Client: My target is a hybrid cluster protein-associated redox disulfide domain-containing protein from Fusobacteriales, or possibly one domain of it: MVTKDMNILEAAQKYPVITTIFKKYGLGCIGCMVAAGETLGEGLEAHGLNADAVVAEINKLIEEENK

The starting binder is this nanobody: QVQLVESGGALVQPGGSLRLSCAASGRLDDLLDIRWYRQAPGKEREWVAYIIIEDDRRLYEDSVKGRFTISRDDARNTVYLQMNSLKPEDTAVYYCAAIDEEGDVLYEYWGQGTQVTVSS

Folding the sequences together gives this model.
Amino acid sequence: MVTKDMNILEAAQKYPVITTIFKKYGLGCIGCMVAAGETLGEGLEAHGLNADAVVAEINKLIEEENK
Amino acid sequence: QVQLVESGGALVQPGGSLRLSCAASGRLDDLLDIRWYRQAPGKEREWVAYIIIEDDRRLYEDSVKGRFTISRDDARNTVYLQMNSLKPEDTAVYYCAAIDEEGDVLYEYWGQGTQVTVSS
């Protein structure tokens, strides 16, 4: 499971599905967000997205991986 | 709906090589990603390799970097995992998975798995 407070680099290294979700929402420069040291919540909100909703979408996919 | 069928799993000796295939029932270009996972007995399923279809970005878990290579054949709607320098620790059932977007909804599809055994 991931949270809004997780560092983006750490989260994406553990759950590469985050990269797919970022691509879906047009957040193609994950490297820029990683370099800035942003959390998932900070990066999502900075791009006008609802961080809670996107994190929930990510966690739904992660849960499917563990079945 | 997308169906994924893995193949190519086998028994190999340490240091050997093996190529797994993941055949998709539809066009690869319609998918967001294709991924390989593995699950060893008594362990949680773990990701191995990712390919983001739109920009052909490829990602690897640290323990397989330099040894495994993910590739695609769009004409055959198939993704491959070339596994070199195999170790007993690579023994697992290997699964292919993909994310497809239909409308605004993401769907995750899984194959049934193919067994890879690395044993001396």

Where do they meet?

Consultant: On a mostly helical target surface spanning Q13 to K24 and E57 to K67. The nanobody's CDR1 and CDR2 loops cover target P16, T19, T20 and K23, CDR3 reaches K24 and E65, and the framework meets Q13, P16 and E65. Numbering is sequential along each chain and follows no antibody scheme. The structures and the direction of every binding change are computed predictions, with no measurement to confirm them.

Client: What happens with D55->F, in the binder's CDR2?

Consultant: It is predicted to impair binding. D55 forms a salt bridge with target K23, and with phenylalanine there the complex cannot be modelled reliably. Losing the negative charge beside that lysine is a likely cause. The starting design remains the baseline, meaning the best design so far.

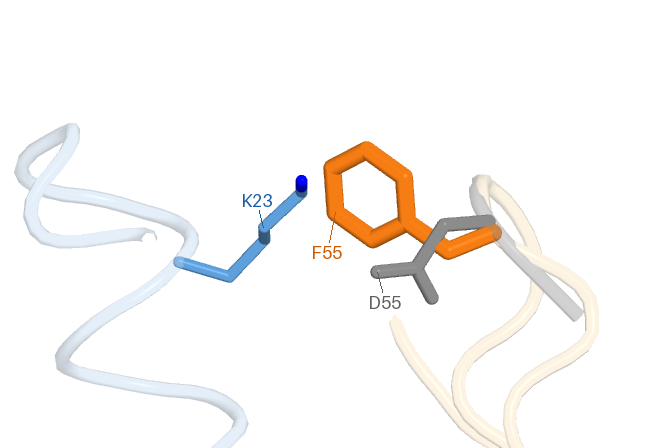
D55->F beside target K23, overlaid on the baseline pose, with the old side chain gray, the new one orange and the target blue. Dashes in these pictures mark polar contacts in a single prediction; a bond that most other predictions lack is treated as absent in the text.

Client: How about R35->G in CDR1 together with R57->Y in CDR2?

Consultant: The pair is predicted to impair binding. Binder R35 has a salt bridge to target E65, which glycine cannot make, while R57 only grazes target T19 and G28. No dependable pose emerges, and the two effects cannot be separated.

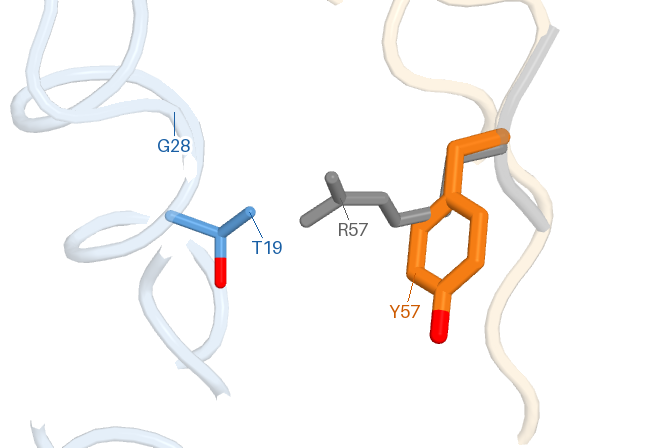
R57->Y on the baseline pose, near target T19 and G28.

Client: And E101->F, in CDR3?

Consultant: Impaired binding is predicted. E101 makes only glancing contact with target K24, yet the candidate has no clear placement. An attraction between the opposite charges may matter more than that light contact suggests.

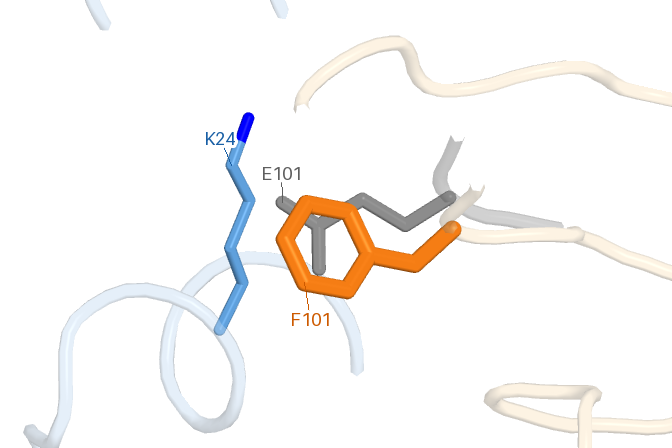
E101->F overlaid on the baseline pose beside target K24.

Client: What does E108->R do in the same loop?

Consultant: This replacement is predicted to impair binding. E108 lies close to target E65, so reversing its charge might seem helpful, but the arginine candidate finds no convincing pose. The contacts don't explain this, though arginine could simply be too long.

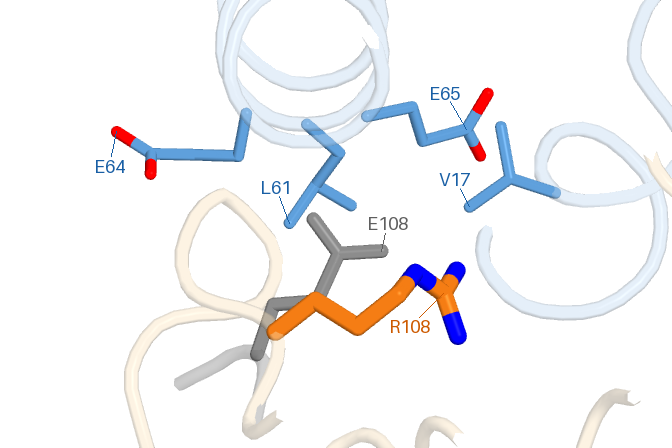
E108->R on the baseline pose, among target V17, L61, E64 and E65.

Client: What about D33->T, in CDR1?

Consultant: The prediction is impaired binding. D33 rests against target T20 and hydrogen-bonds to it, whereas the threonine candidate cannot be placed with confidence. Threonine can form hydrogen bonds too, but its neutral, branched side chain may be a poor substitute for a carboxylate.

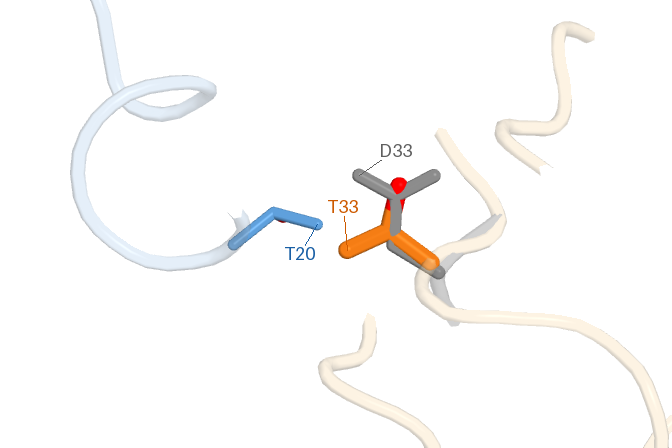
D33->T beside target T20, overlaid on the baseline pose.

Client: And D33->A?

Consultant: Alanine is also predicted to impair binding. Its methyl group cannot keep the side-chain hydrogen bonding that aspartate offers target T20, which may be why the pose becomes uncertain.

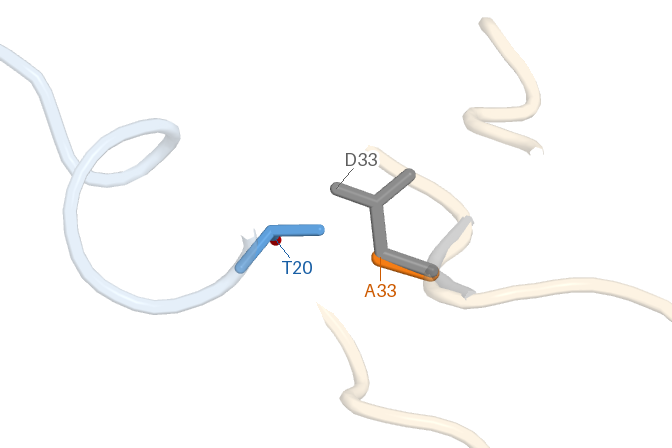
D33->A on the baseline pose, with target T20.

Client: How does Y50->F in CDR2 fare with D104->G in CDR3?

Consultant: Together they are predicted to impair binding. Y50 lies against target P16, and D104 just brushes target K24. The candidate gives up a hydroxyl and a negative charge, and glycine may loosen the loop. Its pose is unreliable, and either replacement could be responsible.

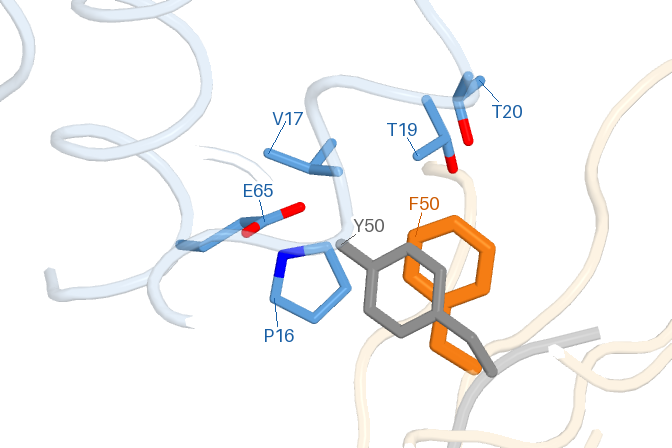
Y50->F with target P16, V17, T19, T20 and E65.

Client: What does D33->P give?

Consultant: Proline is predicted to impair binding, and no trustworthy pose results. It has no polar side chain to offer target T20, and its ring may also distort the CDR1 backbone.

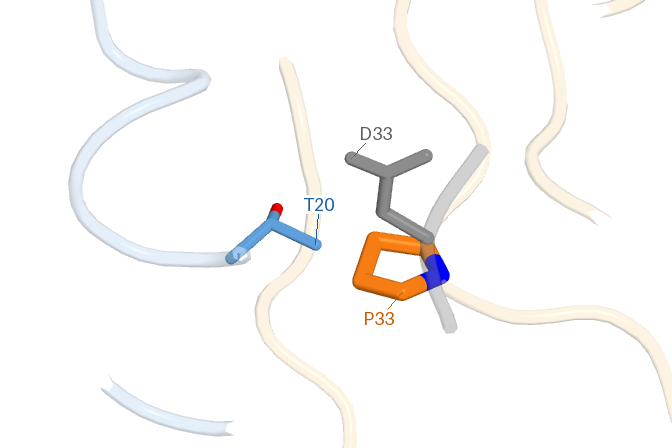
D33->P next to target T20, laid onto the baseline pose.

Client: And D33->S, combined with L59->I in CDR2?

Consultant: That combination is predicted to impair binding. The baseline has the D33 hydrogen bond to target T20 and a faint contact from L59 to target T19, while the candidate has no settled arrangement. This fits a preference for aspartate at 33, although the isoleucine may contribute.

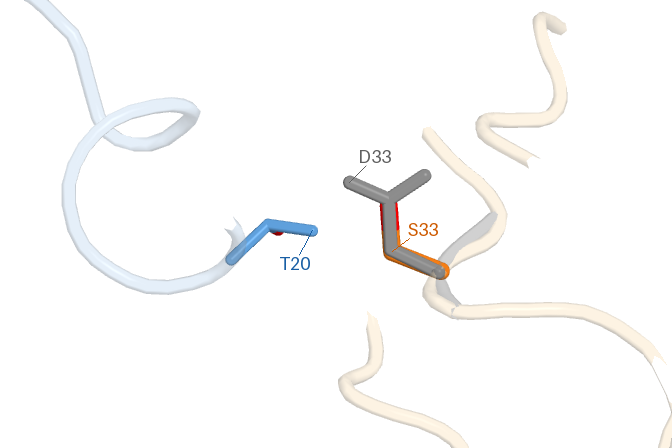
D33->S overlaid on the baseline pose at target T20.

Client: What about E102->D with E108->Q, both in CDR3?

Consultant: This pair is predicted to improve binding. Position 102 has no lasting contact with the target before or after. At 108, glutamine removes the negative charge near target E65, sits against L61 and E64, and hydrogen-bonds to E64 and the L61 backbone. An amide can donate hydrogen bonds where a carboxylate cannot, so 108 is the likelier source of the gain, though this candidate doesn't isolate it. Both replacements enter the baseline.

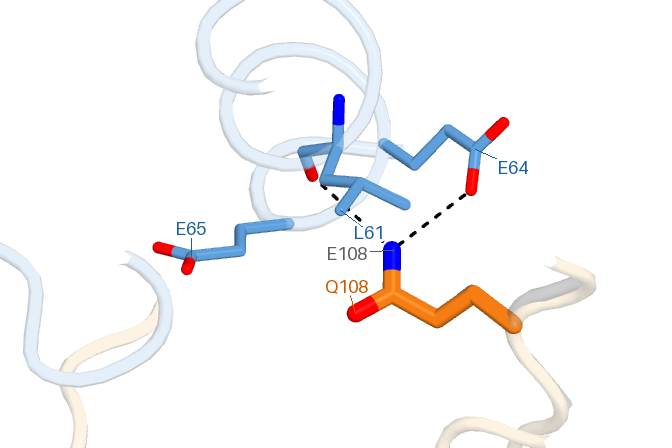
E108->Q with target L61, E64 and E65.

Client: On that baseline, what does Y50->V do?

Consultant: Improved binding is predicted. In this baseline Y50 touches target P16 and V17 and hydrogen-bonds to the V17 backbone, and valine keeps only the P16 contact. Elsewhere, binder D55 gains packing against target K23, and binder Q108 loses its packing against target E64. These contacts don't readily explain the gain, though a smaller side chain may let the surfaces settle together better. V50 is carried forward.

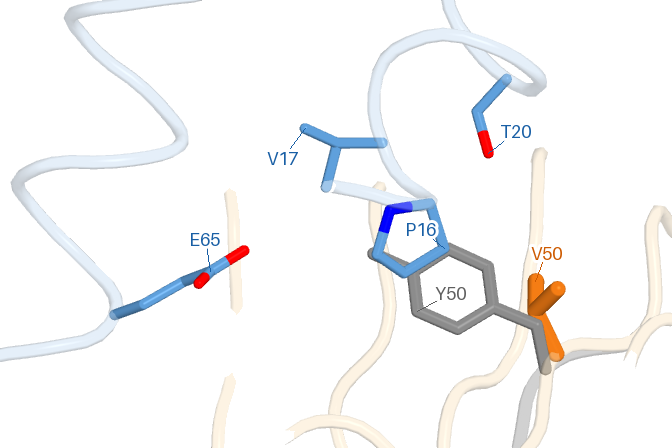
Y50->V with target P16, V17, T20 and E65.

Client: How about L32->F, in CDR1?

Consultant: It is predicted to impair binding severely. L32 nestles against target T20, and the phenylalanine candidate has no reliable pose. Both side chains are hydrophobic, so the trouble is probably shape, with a rigid ring failing to fit where leucine does.

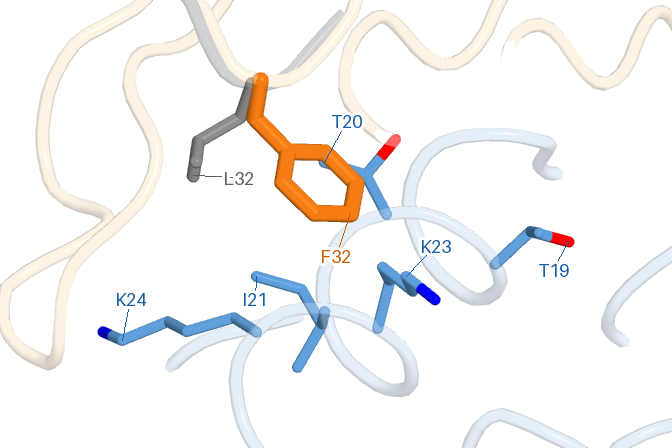
L32->F on the baseline pose, among target T19, T20, I21, K23 and K24.

Client: And D55->L?

Consultant: A large impairment of binding is predicted. D55 now both lies against target K23 and forms a salt bridge with it, and with leucine the placement becomes doubtful. Leucine resembles aspartate in shape, so this result and the phenylalanine one suggest that the charge is what counts.

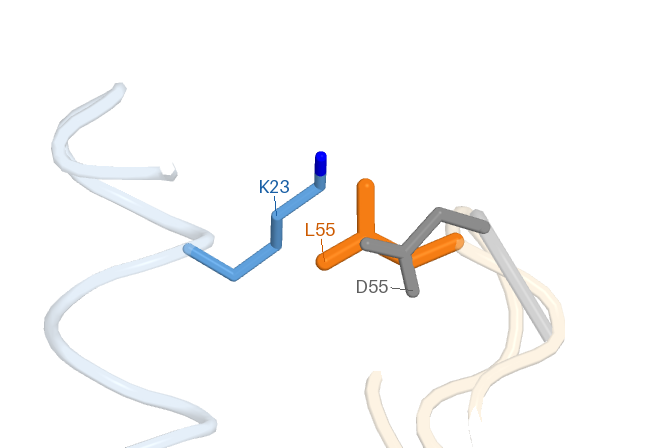
D55->L beside target K23, overlaid on the baseline pose.

Client: What happens when D33->A is paired with E101->Y?

Consultant: They are predicted to impair binding greatly. In the baseline, D33 hydrogen-bonds to target T20 and E101 has a salt bridge to target K24. The candidate lacks both carboxylates and cannot be positioned reliably. D33->A is unfavorable alone in the starting design, but the tyrosine's share is unknown.

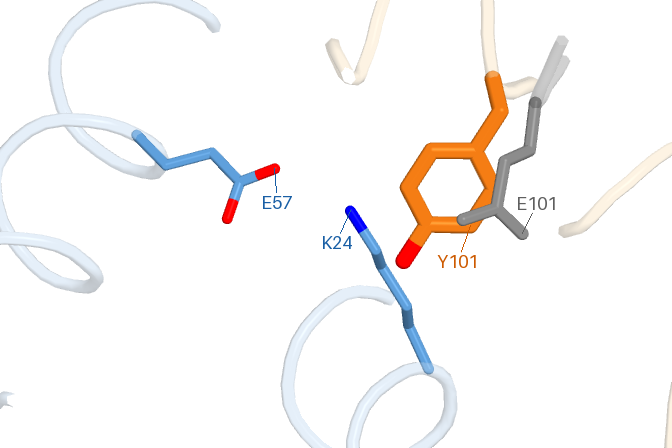
E101->Y on the baseline pose, near target K24 and E57.

Client: What about I52->A in CDR2 with L106->T in CDR3?

Consultant: Binding is predicted to be sharply impaired. I52 presses against target T20 and K23, and L106 against target K24 and E57. Both replacements remove hydrophobic surface that plausibly covers the carbon-rich parts of those side chains. No credible pose remains, and neither can be blamed individually.

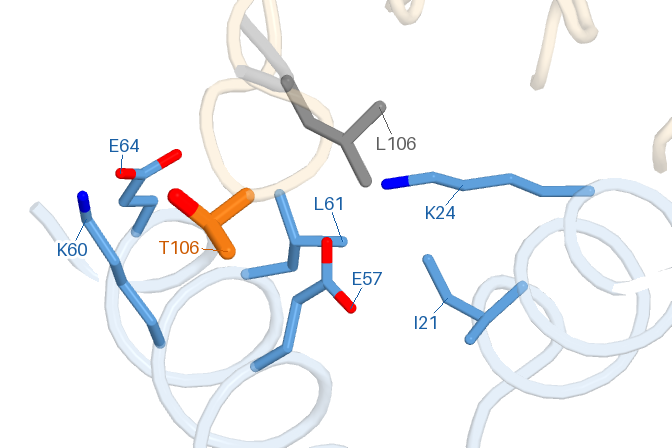
L106->T on the baseline pose, with target I21, K24, E57, K60, L61 and E64.

Client: And R57->E together with Q108->E?

Consultant: The two are predicted to improve binding. Binder position 57 trades a hydrogen bond to the target G28 backbone for a salt bridge with K23, while binder E54 loses its packing and salt bridge with that lysine. Position 108 loses its hydrogen bonds to target L61 and E64 and its packing on L61. It now leans on E64, with its charge near both E64 and E65. The gain at 57 plausibly outweighs a cost at 108, and both replacements join the baseline.

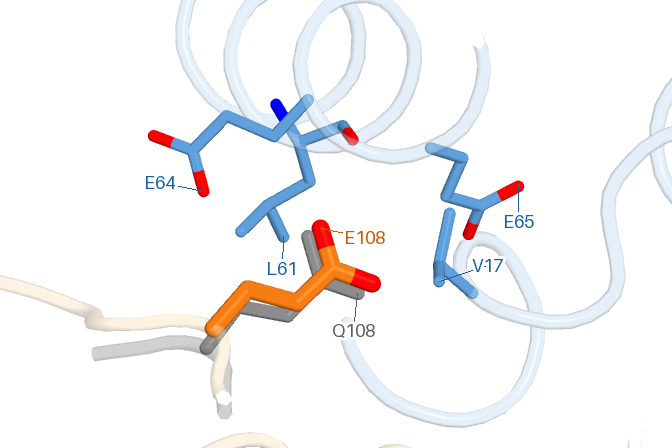
Q108->E with target V17, L61, E64 and E65.

Client: How does R35->A with I52->Y turn out?

Consultant: This candidate is predicted to impair binding by a wide margin. R35 touches target V17 and forms a salt bridge with E65, and I52 sits on target T20 and K23. Alanine cannot make that bridge and tyrosine may crowd its site, but without a dependable pose the cause stays open.

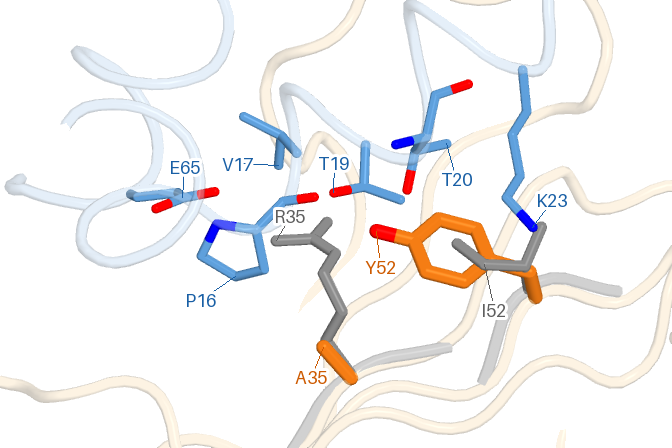
I52->Y and R35->A on the baseline pose, with target P16, V17, T19, T20, K23 and E65.

Client: What does E108->Q do by itself on the current baseline?

Consultant: It is predicted to improve binding, and it is kept. The negative charge beside target E64 and E65 disappears, and Q108 again rests on L61 and hydrogen-bonds to its backbone and to E64. This isolates the benefit of glutamine over glutamate. It also supports R57->E, now the only difference from the baseline that followed Y50->V.

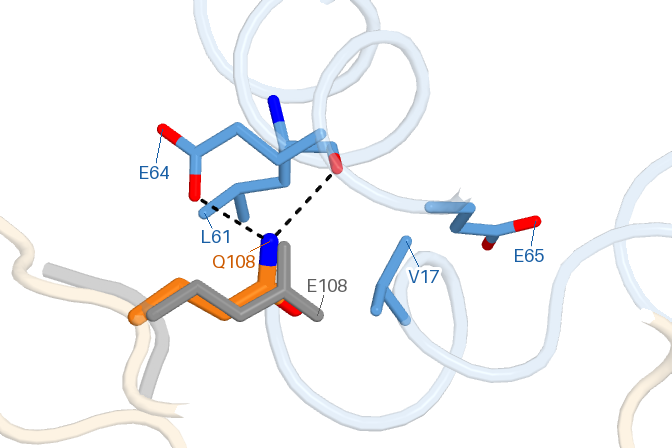
E108->Q among target V17, L61, E64 and E65.

Client: Which design is best overall?

Consultant: That candidate, which carries Y50->V, R57->E, E102->D and E108->Q and is predicted to bind far better than the start, with a confidently modelled interface: QVQLVESGGALVQPGGSLRLSCAASGRLDDLLDIRWYRQAPGKEREWVAVIIIEDDERLYEDSVKGRFTISRDDARNTVYLQMNSLKPEDTAVYYCAAIDEDGDVLYQYWGQGTQVTVSS

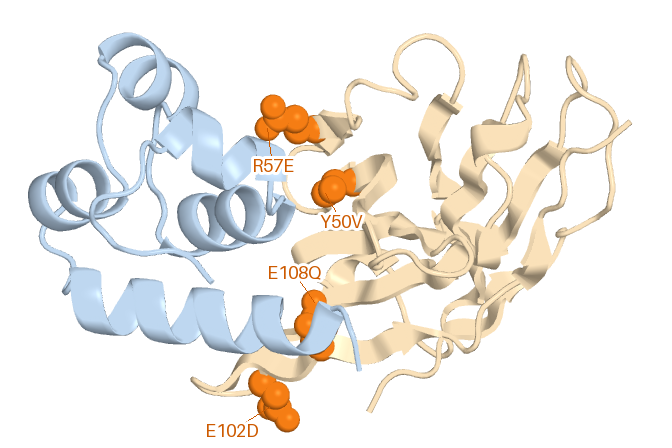
The whole final complex, with the target pale blue, the binder pale orange and the side chains that differ from the start as orange spheres.

Client: So what does this target want from a binder?

Consultant: The predictions favor acidic side chains facing its lysines: binder D55 and E57 at target K23, and binder E101 at target K24. They favor aspartate at binder 33 to hydrogen-bond with target T20, and neutral glutamine at 108 beside target L61, E64 and E65.

For packing, they favor aliphatic side chains of moderate size: binder L32 on target T20 and K24, and V50 on target P16. Binder I52 and L106 appear to belong in this group and R35 seems worth keeping, though all three change only in paired replacements. Framework Y37 and W110 meet target E65, and W47 meets target Q13 and P16, but their importance is untested. E102->D has no demonstrated benefit of its own.

The predictions argue against hydrophobic replacements for the acids at binder 55 and 101, against threonine, alanine or proline at 33, against phenylalanine at 32 or keeping tyrosine at 50, and against either glutamate or arginine at 108.